Researcher: The target is a Lysinibacillus phage tail assembly protein: MGKKEIKQVEVINENRLEKVFNEEGLENVIPLKRPVIFDGETFNEIVLDFEDMTGTDIEKAEAQFNAENPQNSLVMVKEMSKPFLAIVAAKAAKVHVDLIRSLSAPDYAKITTRTSFFLLSGK

The starting minibinder is: SFSREERQEIIRVVKKKLIKELLSQLARNNGKVDRSELEALRQEMLSEAGGDEELRALIIVTFDYASERYLEVIEANQ

In silico complex, binder last:
Amino acid sequence: MGKKEIKQVEVINENRLEKVFNEEGLENVIPLKRPVIFDGETFNEIVLDFEDMTGTDIEKAEAQFNAENPQNSLVMVKEMSKPFLAIVAAKAAKVHVDLIRSLSAPDYAKITTRTSFFLLSGK
Amino acid sequence: SFSREERQEIIRVVKKKLIKELLSQLARNNGKVDRSELEALRQEMLSEAGGDEELRALIIVTFDYASERYLEVIEANQ
Repeated sequence: MGKKEIKQVEVINENRLEKVFNEEGLENVIPLKRPVIFDGETFNEIVLDFEDMTGTDIEKAEAQFNAENPQNSLVMVKEMSKPFLAIVAAKAAKVHVDLIRSLSAPDYAKITTRTSFFLLSGK
Repeated sequence: SFSREERQEIIRVVKKKLIKELLSQLARNNGKVDRSELEALRQEMLSEAGGDEELRALIIVTFDYASERYLEVIEANQ
């Protein structure tokens, strides 16, 4: 088993896994497990356009986050705050934040985790 | 706060450890991944970071995002 499974693992090898993450592996189009209807429009996916985001977009997201709850200004690592990440994701997708917050828990987690990685890594 | 180069190095280290663990598990566990062992690796990295909140955040996010991406590829090939 180990010798044959090593050959199967070699199809899934270090180079294969590095490609998933580094070149085409950052997932900016998030397919939804099922369509979501918001304001009369059907969404089958969320497209996160991080490349066009500016520092102004982040500052606006912070202002919106603070406006939602005054105590949010006390949050030290906003890049790990799901409510903040939802706002940033909504700006990247050019949708209302209520759409992002209405997604299934797994889809919401996937989108907010991808967004957190963008904020912390720059990618 | 970390420079851009420091962030990339931390990300590379997390990815390298994660890839090494995943390949090891695939080899010893008949092509399957034991998520409890992934969680153990995650906690080991966080323990090494101690109370450095920025480092912990970068580790958590990198590990969680990378592991789900790698698992999607691994599971699609089964």

Where do they meet?

Modeller: Binder helices 1 and 3 cover a hydrophobic surface formed by target Ile12, Leu17, Val20, Phe21, Phe117 and Leu120, bordered by charged residues. All structures and binding outcomes here are computed, not measured.

Researcher: What does the first step, R7D/N30L, do?

Modeller: It is predicted to be very damaging, leaving no reliable pose. Binder Arg7, in helix 1, hydrogen-bonds to the backbone of target Leu120, a role aspartate probably cannot fill. Binder Asn30, in a loop, has no lasting contact, though its mutation may also matter.

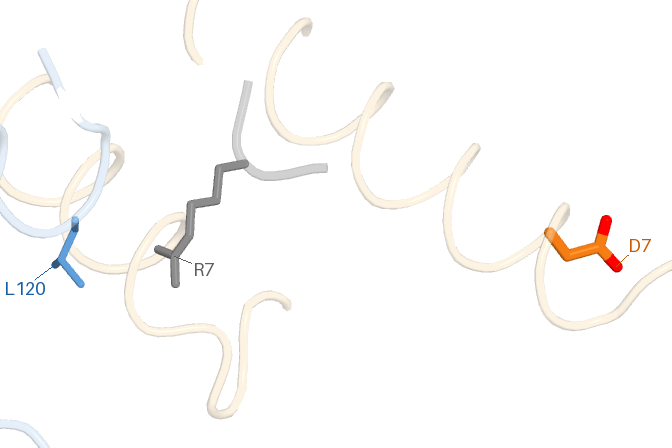
R7D is overlaid on the earlier pose near target Leu120, with the old side chain gray, the new orange and the target blue. Throughout, dashed lines are the polar contacts of just the one model drawn; the description keeps to bonds found in a majority of the models.

Researcher: And V61H/T62N, in helix 3?

Modeller: Predicted binding is sharply reduced, and the binder's placement becomes uncertain. Both original residues touch target Phe117, and the valine also meets Met80, Ser116 and Leu120. More polar replacements likely suit this greasy patch poorly.

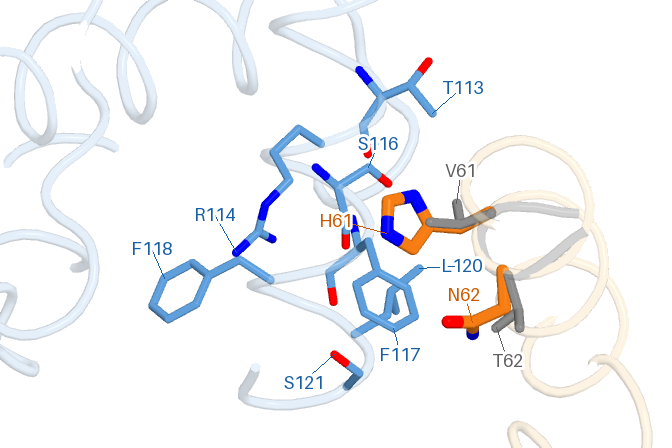
V61H/T62N is overlaid on the earlier pose beside target Ser116, Phe117 and Leu120.

Researcher: What about I19A/A27T, in helix 1?

Modeller: The modelled interaction gets weaker. Binder Ile19 rests against target Glu14, Leu17 and Glu18, whereas alanine only grazes Leu17. Binder position 27 has no stable contact either way, so lost packing is the likelier cause.

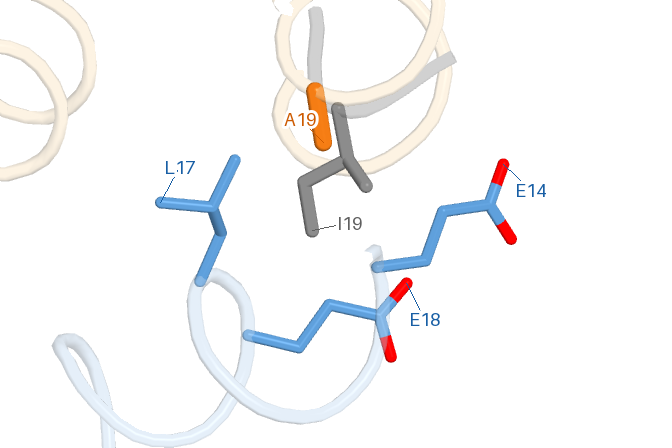
I19A is shown with target Glu14, Leu17 and Glu18.

Researcher: How does K15R/I60E fare?

Modeller: It is predicted to be advantageous and becomes the running best. Arginine keeps the lysine's contact with target Phe21, and glutamate keeps the isoleucine's with target Met80. Binder Gln8 gains a hydrogen bond to target Lys123, while binder Val61 leaves Met80. These shifts don't clearly explain the gain.

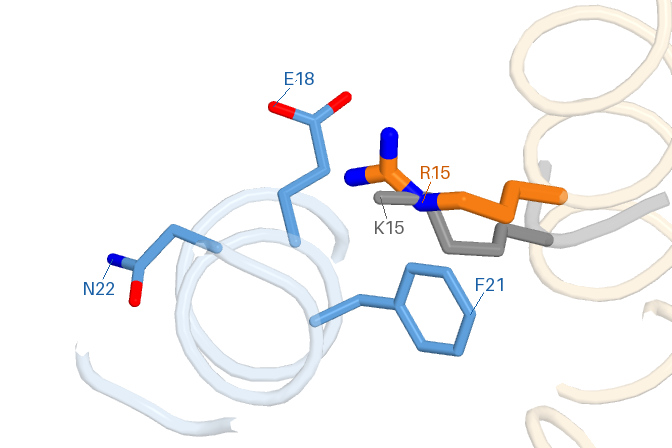
K15R is shown with target Glu18, Phe21 and Asn22.

Researcher: On that background, what does Y65N/A66R do?

Modeller: The predicted effect is strongly negative, with no dependable pose. Binder Tyr65 lies against target Phe21, Leu26, Thr113, Arg114 and Phe117 and hydrogen-bonds to the Glu27 backbone. Asparagine probably cannot fill that space, and arginine may crowd target Phe21 where binder Ala66 fits.

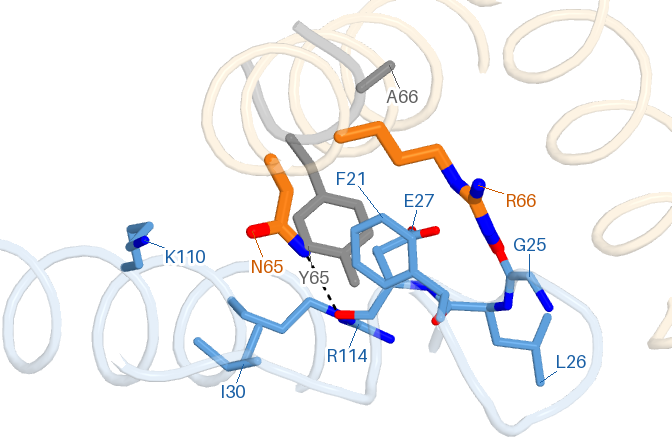
Y65N/A66R appears among target Phe21, Leu26, Glu27 and Arg114.

Researcher: And A57I/E72W, in helix 3?

Modeller: This pair is predicted to diminish binding. Isoleucine adds target Val77 to the alanine's Met80 and Leu120 contacts. Tryptophan removes a like-charge pairing with target Glu27, but gives up a salt bridge to Lys110 and finds no lasting partner, which may outweigh those gains.

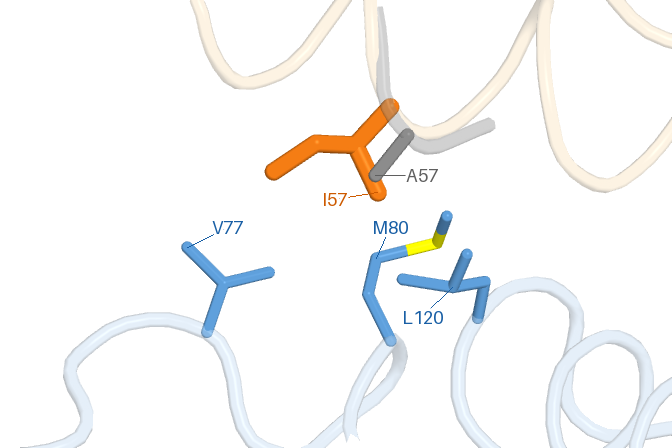
A57I appears with target Val77, Met80 and Leu120.

Researcher: What follows from L58R/R69E?

Modeller: Predicted binding is greatly reduced, and no trustworthy pose emerges. Binder Leu58 touches target Leu120, while binder Arg69 meets target Val20 and hydrogen-bonds to the Gly25 backbone. The mutations plausibly bury a positive charge and put a negative one near target Glu27.

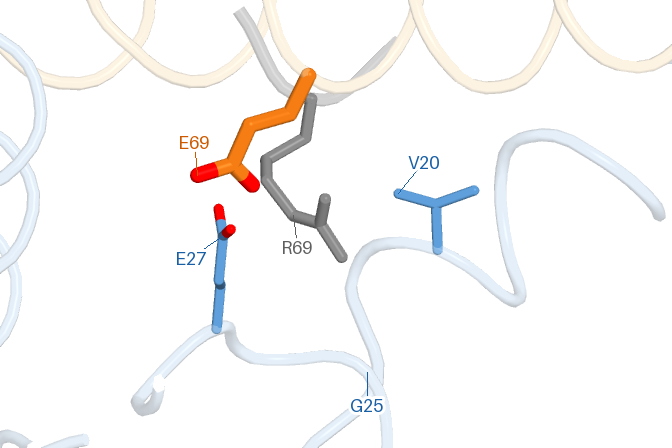
R69E is overlaid on the earlier pose near target Val20, Gly25 and Glu27.

Researcher: How about A57L/N77Y?

Modeller: The modelled interaction gets much weaker. Leucine additionally reaches target Val77. Near the binder's C-terminus, tyrosine keeps the contact with target Ile12 but trades a hydrogen bond to the Glu10 backbone for one to Arg16, which binder Val73 stops touching. The contacts don't account for so large a drop.

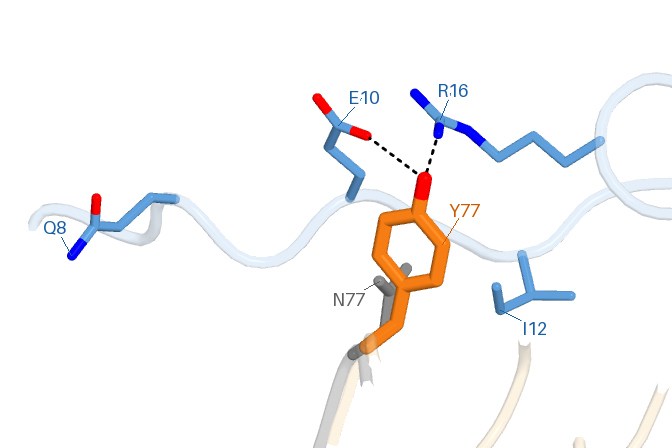
N77Y is drawn with target Glu10, Ile12 and Arg16.

Researcher: And Q8Y/I19H, in helix 1?

Modeller: It is predicted to be severely damaging, with the pose left uncertain. Tyrosine may forfeit binder Gln8's hydrogen bond to target Lys123, and histidine may fit against target Leu17 less well than isoleucine.

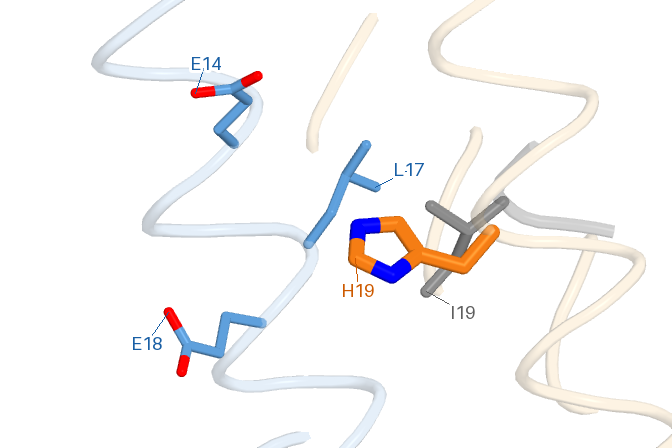
I19H is drawn with target Glu14, Leu17 and Glu18.

Researcher: What does V61I/Y65K do?

Modeller: It is predicted to diminish binding greatly, and the binder cannot be placed reliably. Lysine replaces an aromatic ring with a positive charge near target Arg114, a likely mismatch. Isoleucine adds bulk by target Phe117 and Leu120, but its own effect is unknown.

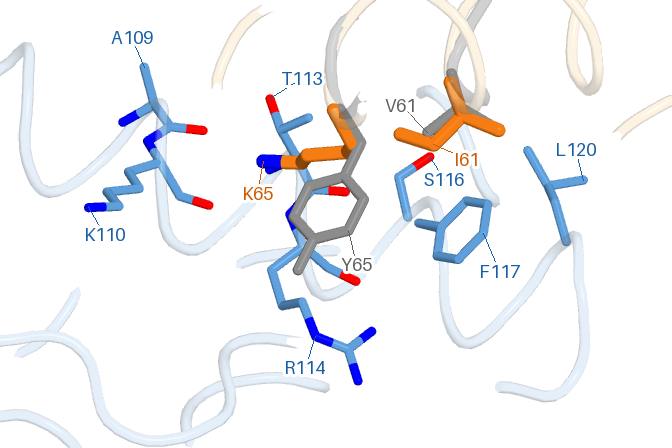
V61I/Y65K is overlaid on the earlier pose beside target Thr113, Arg114, Phe117 and Leu120.

Researcher: And E68M/V73E, in helix 3?

Modeller: Predicted binding is improved, making this the running best. Binder Glu68 touches only target Lys110, whereas methionine also covers Ala109 and Thr113. Binder Glu73 keeps the valine's contacts with target Arg16, Leu17 and Val20 and adds a salt bridge to Arg16. Binder Ile74 also reaches target Ile12. Both broader packing and charge pairing may contribute.

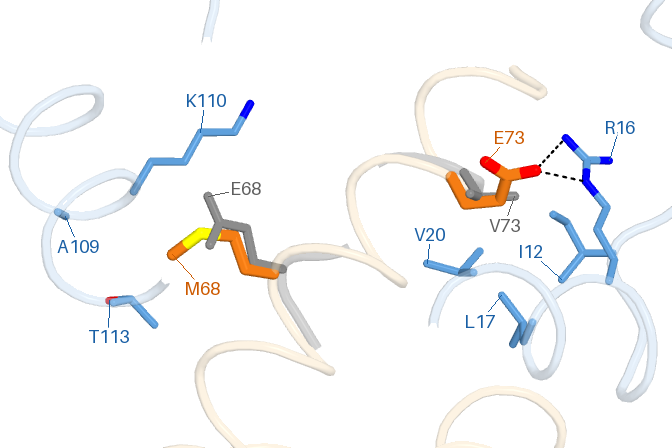
E68M/V73E appears with target Arg16, Leu17, Val20, Ala109, Lys110 and Thr113.

Researcher: From there, what about I11A/A57V?

Modeller: The predicted effect is large and negative. Binder Ile11 leans on target Phe117, a contact alanine loses, and binder Arg15 loses a salt bridge to target Glu18. Valine adds target Val77, apparently without compensating.

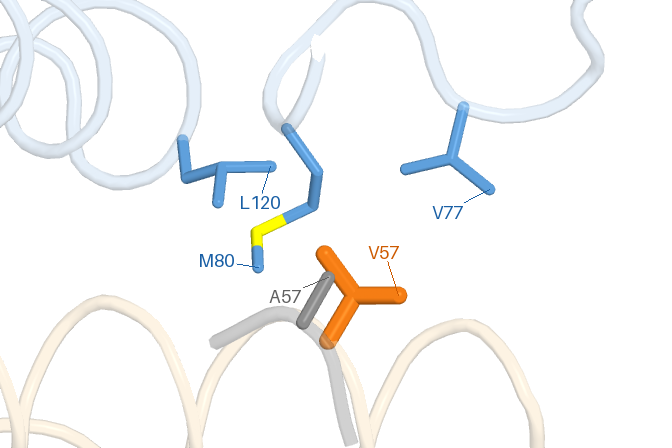
A57V is shown with target Val77, Met80 and Leu120.

Researcher: How does I19V/N77K fare?

Modeller: Predicted binding is essentially unchanged, so the running best stays. Valine retains target Glu14 and Leu17 but loses Glu18. Lysine swaps the asparagine's hydrogen bonds for a salt bridge to target Glu10, yet sits near positive Arg16, so the effects may cancel.

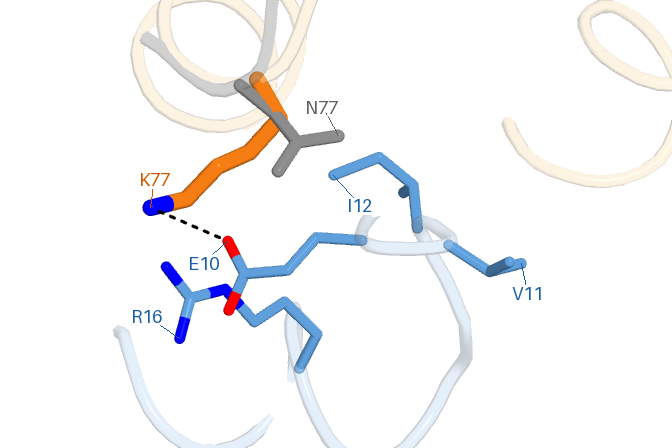
N77K is shown with target Glu10, Ile12 and Arg16.

Researcher: And L23F/R69K?

Modeller: The modelled interaction gets weaker. Binder Leu23 nestles among target Ile12, Asn13, Glu14 and Leu17, while phenylalanine, perhaps too bulky, keeps only Asn13. Lysine still touches target Val20 but lacks the arginine's hydrogen bond to the Gly25 backbone.

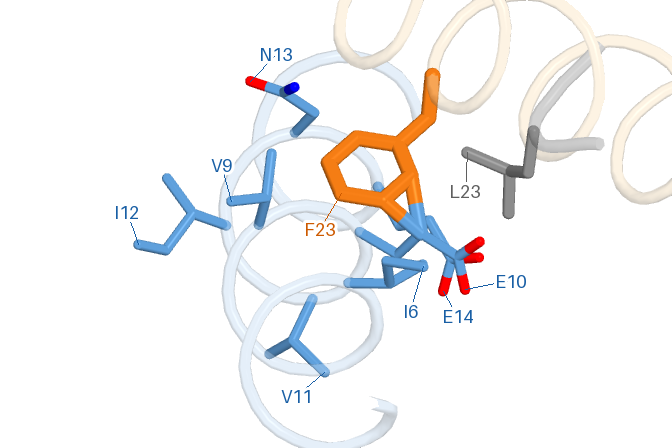
L23F appears with target Ile12, Asn13 and Glu14.

Researcher: What does Q8D/R15A do?

Modeller: It is predicted to boost binding and becomes the running best. Binder Gln8 by now only brushes target Lys123, whereas aspartate forms a salt bridge with it. Alanine gives up the arginine's bridge to target Glu18 but still touches Phe21, which binder Thr62 now reaches too. The new charge pair or closer packing could be responsible.

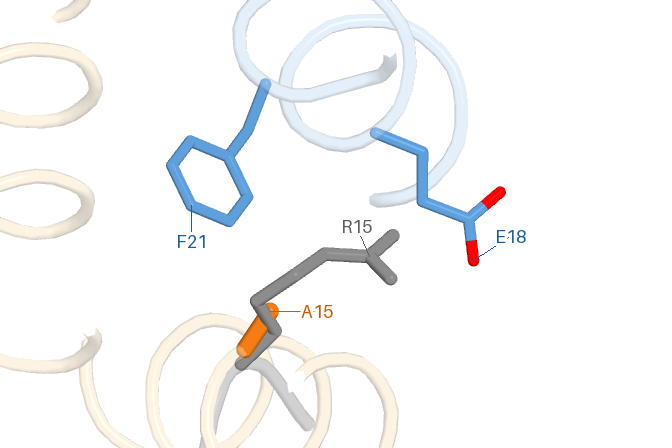
R15A appears with target Glu18 and Phe21.

Researcher: And I19K/L58S?

Modeller: Predicted binding is steeply reduced. Lysine keeps target Leu17 and forms a salt bridge with Glu18, but serine loses the leucine's contacts with target Leu120 and Ser121. Binder Leu23 and Leu26 also leave target Ile12. The added charge pair seemingly cannot replace that packing.

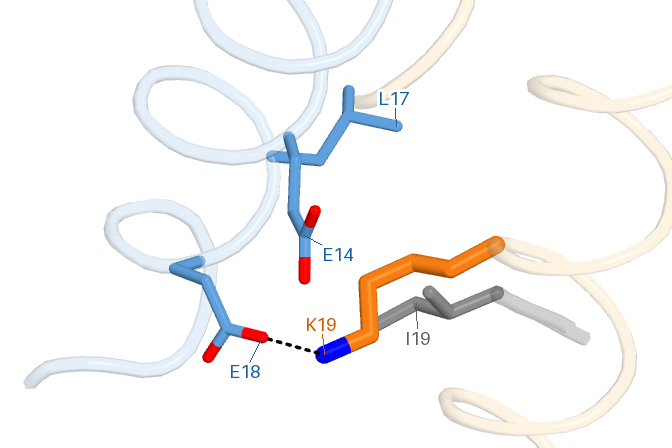
I19K is drawn with target Glu14, Leu17 and Glu18.

Researcher: Which design is best overall?

Modeller: The one carrying Q8D/K15A/I60E/E68M/V73E relative to the start. Its interface is confidently modelled, and predicted binding is greatly improved: SFSREERDEIIRVVAKKLIKELLSQLARNNGKVDRSELEALRQEMLSEAGGDEELRALIEVTFDYASMRYLEEIEANQ

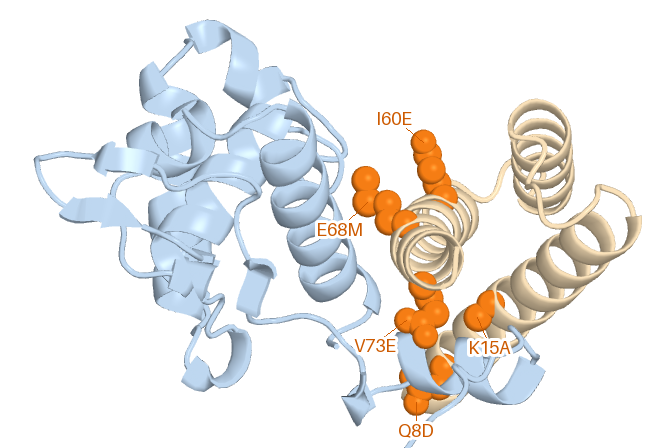
The final complex shows the target in pale blue and the binder in pale orange, with side chains that differ from the start as orange spheres.

Researcher: What does this target want from a binder?

Modeller: The mutations come in pairs, so individual preferences are inferred. The predictions favor a hydrophobic centre, with binder Tyr65 against target Phe21 and Phe117, compact Val61, Thr62 and Ala66 nearby, and aliphatic side chains at binder positions 11, 19, 23 and 58. Valine appears tolerated at 19, and alanine suffices at 15.

Around that centre, they favor binder Arg69 for backbone hydrogen bonding, methionine at 68 for packing, and acidic residues at 8 and 73 facing target Lys123 and Arg16. They disfavor cutting the aliphatic anchors down to alanine or serine, adding charge to the centre, or placing bulky aromatics at binder positions 23, 72 and 77. Enlarging binder Ala57 adds contact, but no pair that does so improves predicted binding.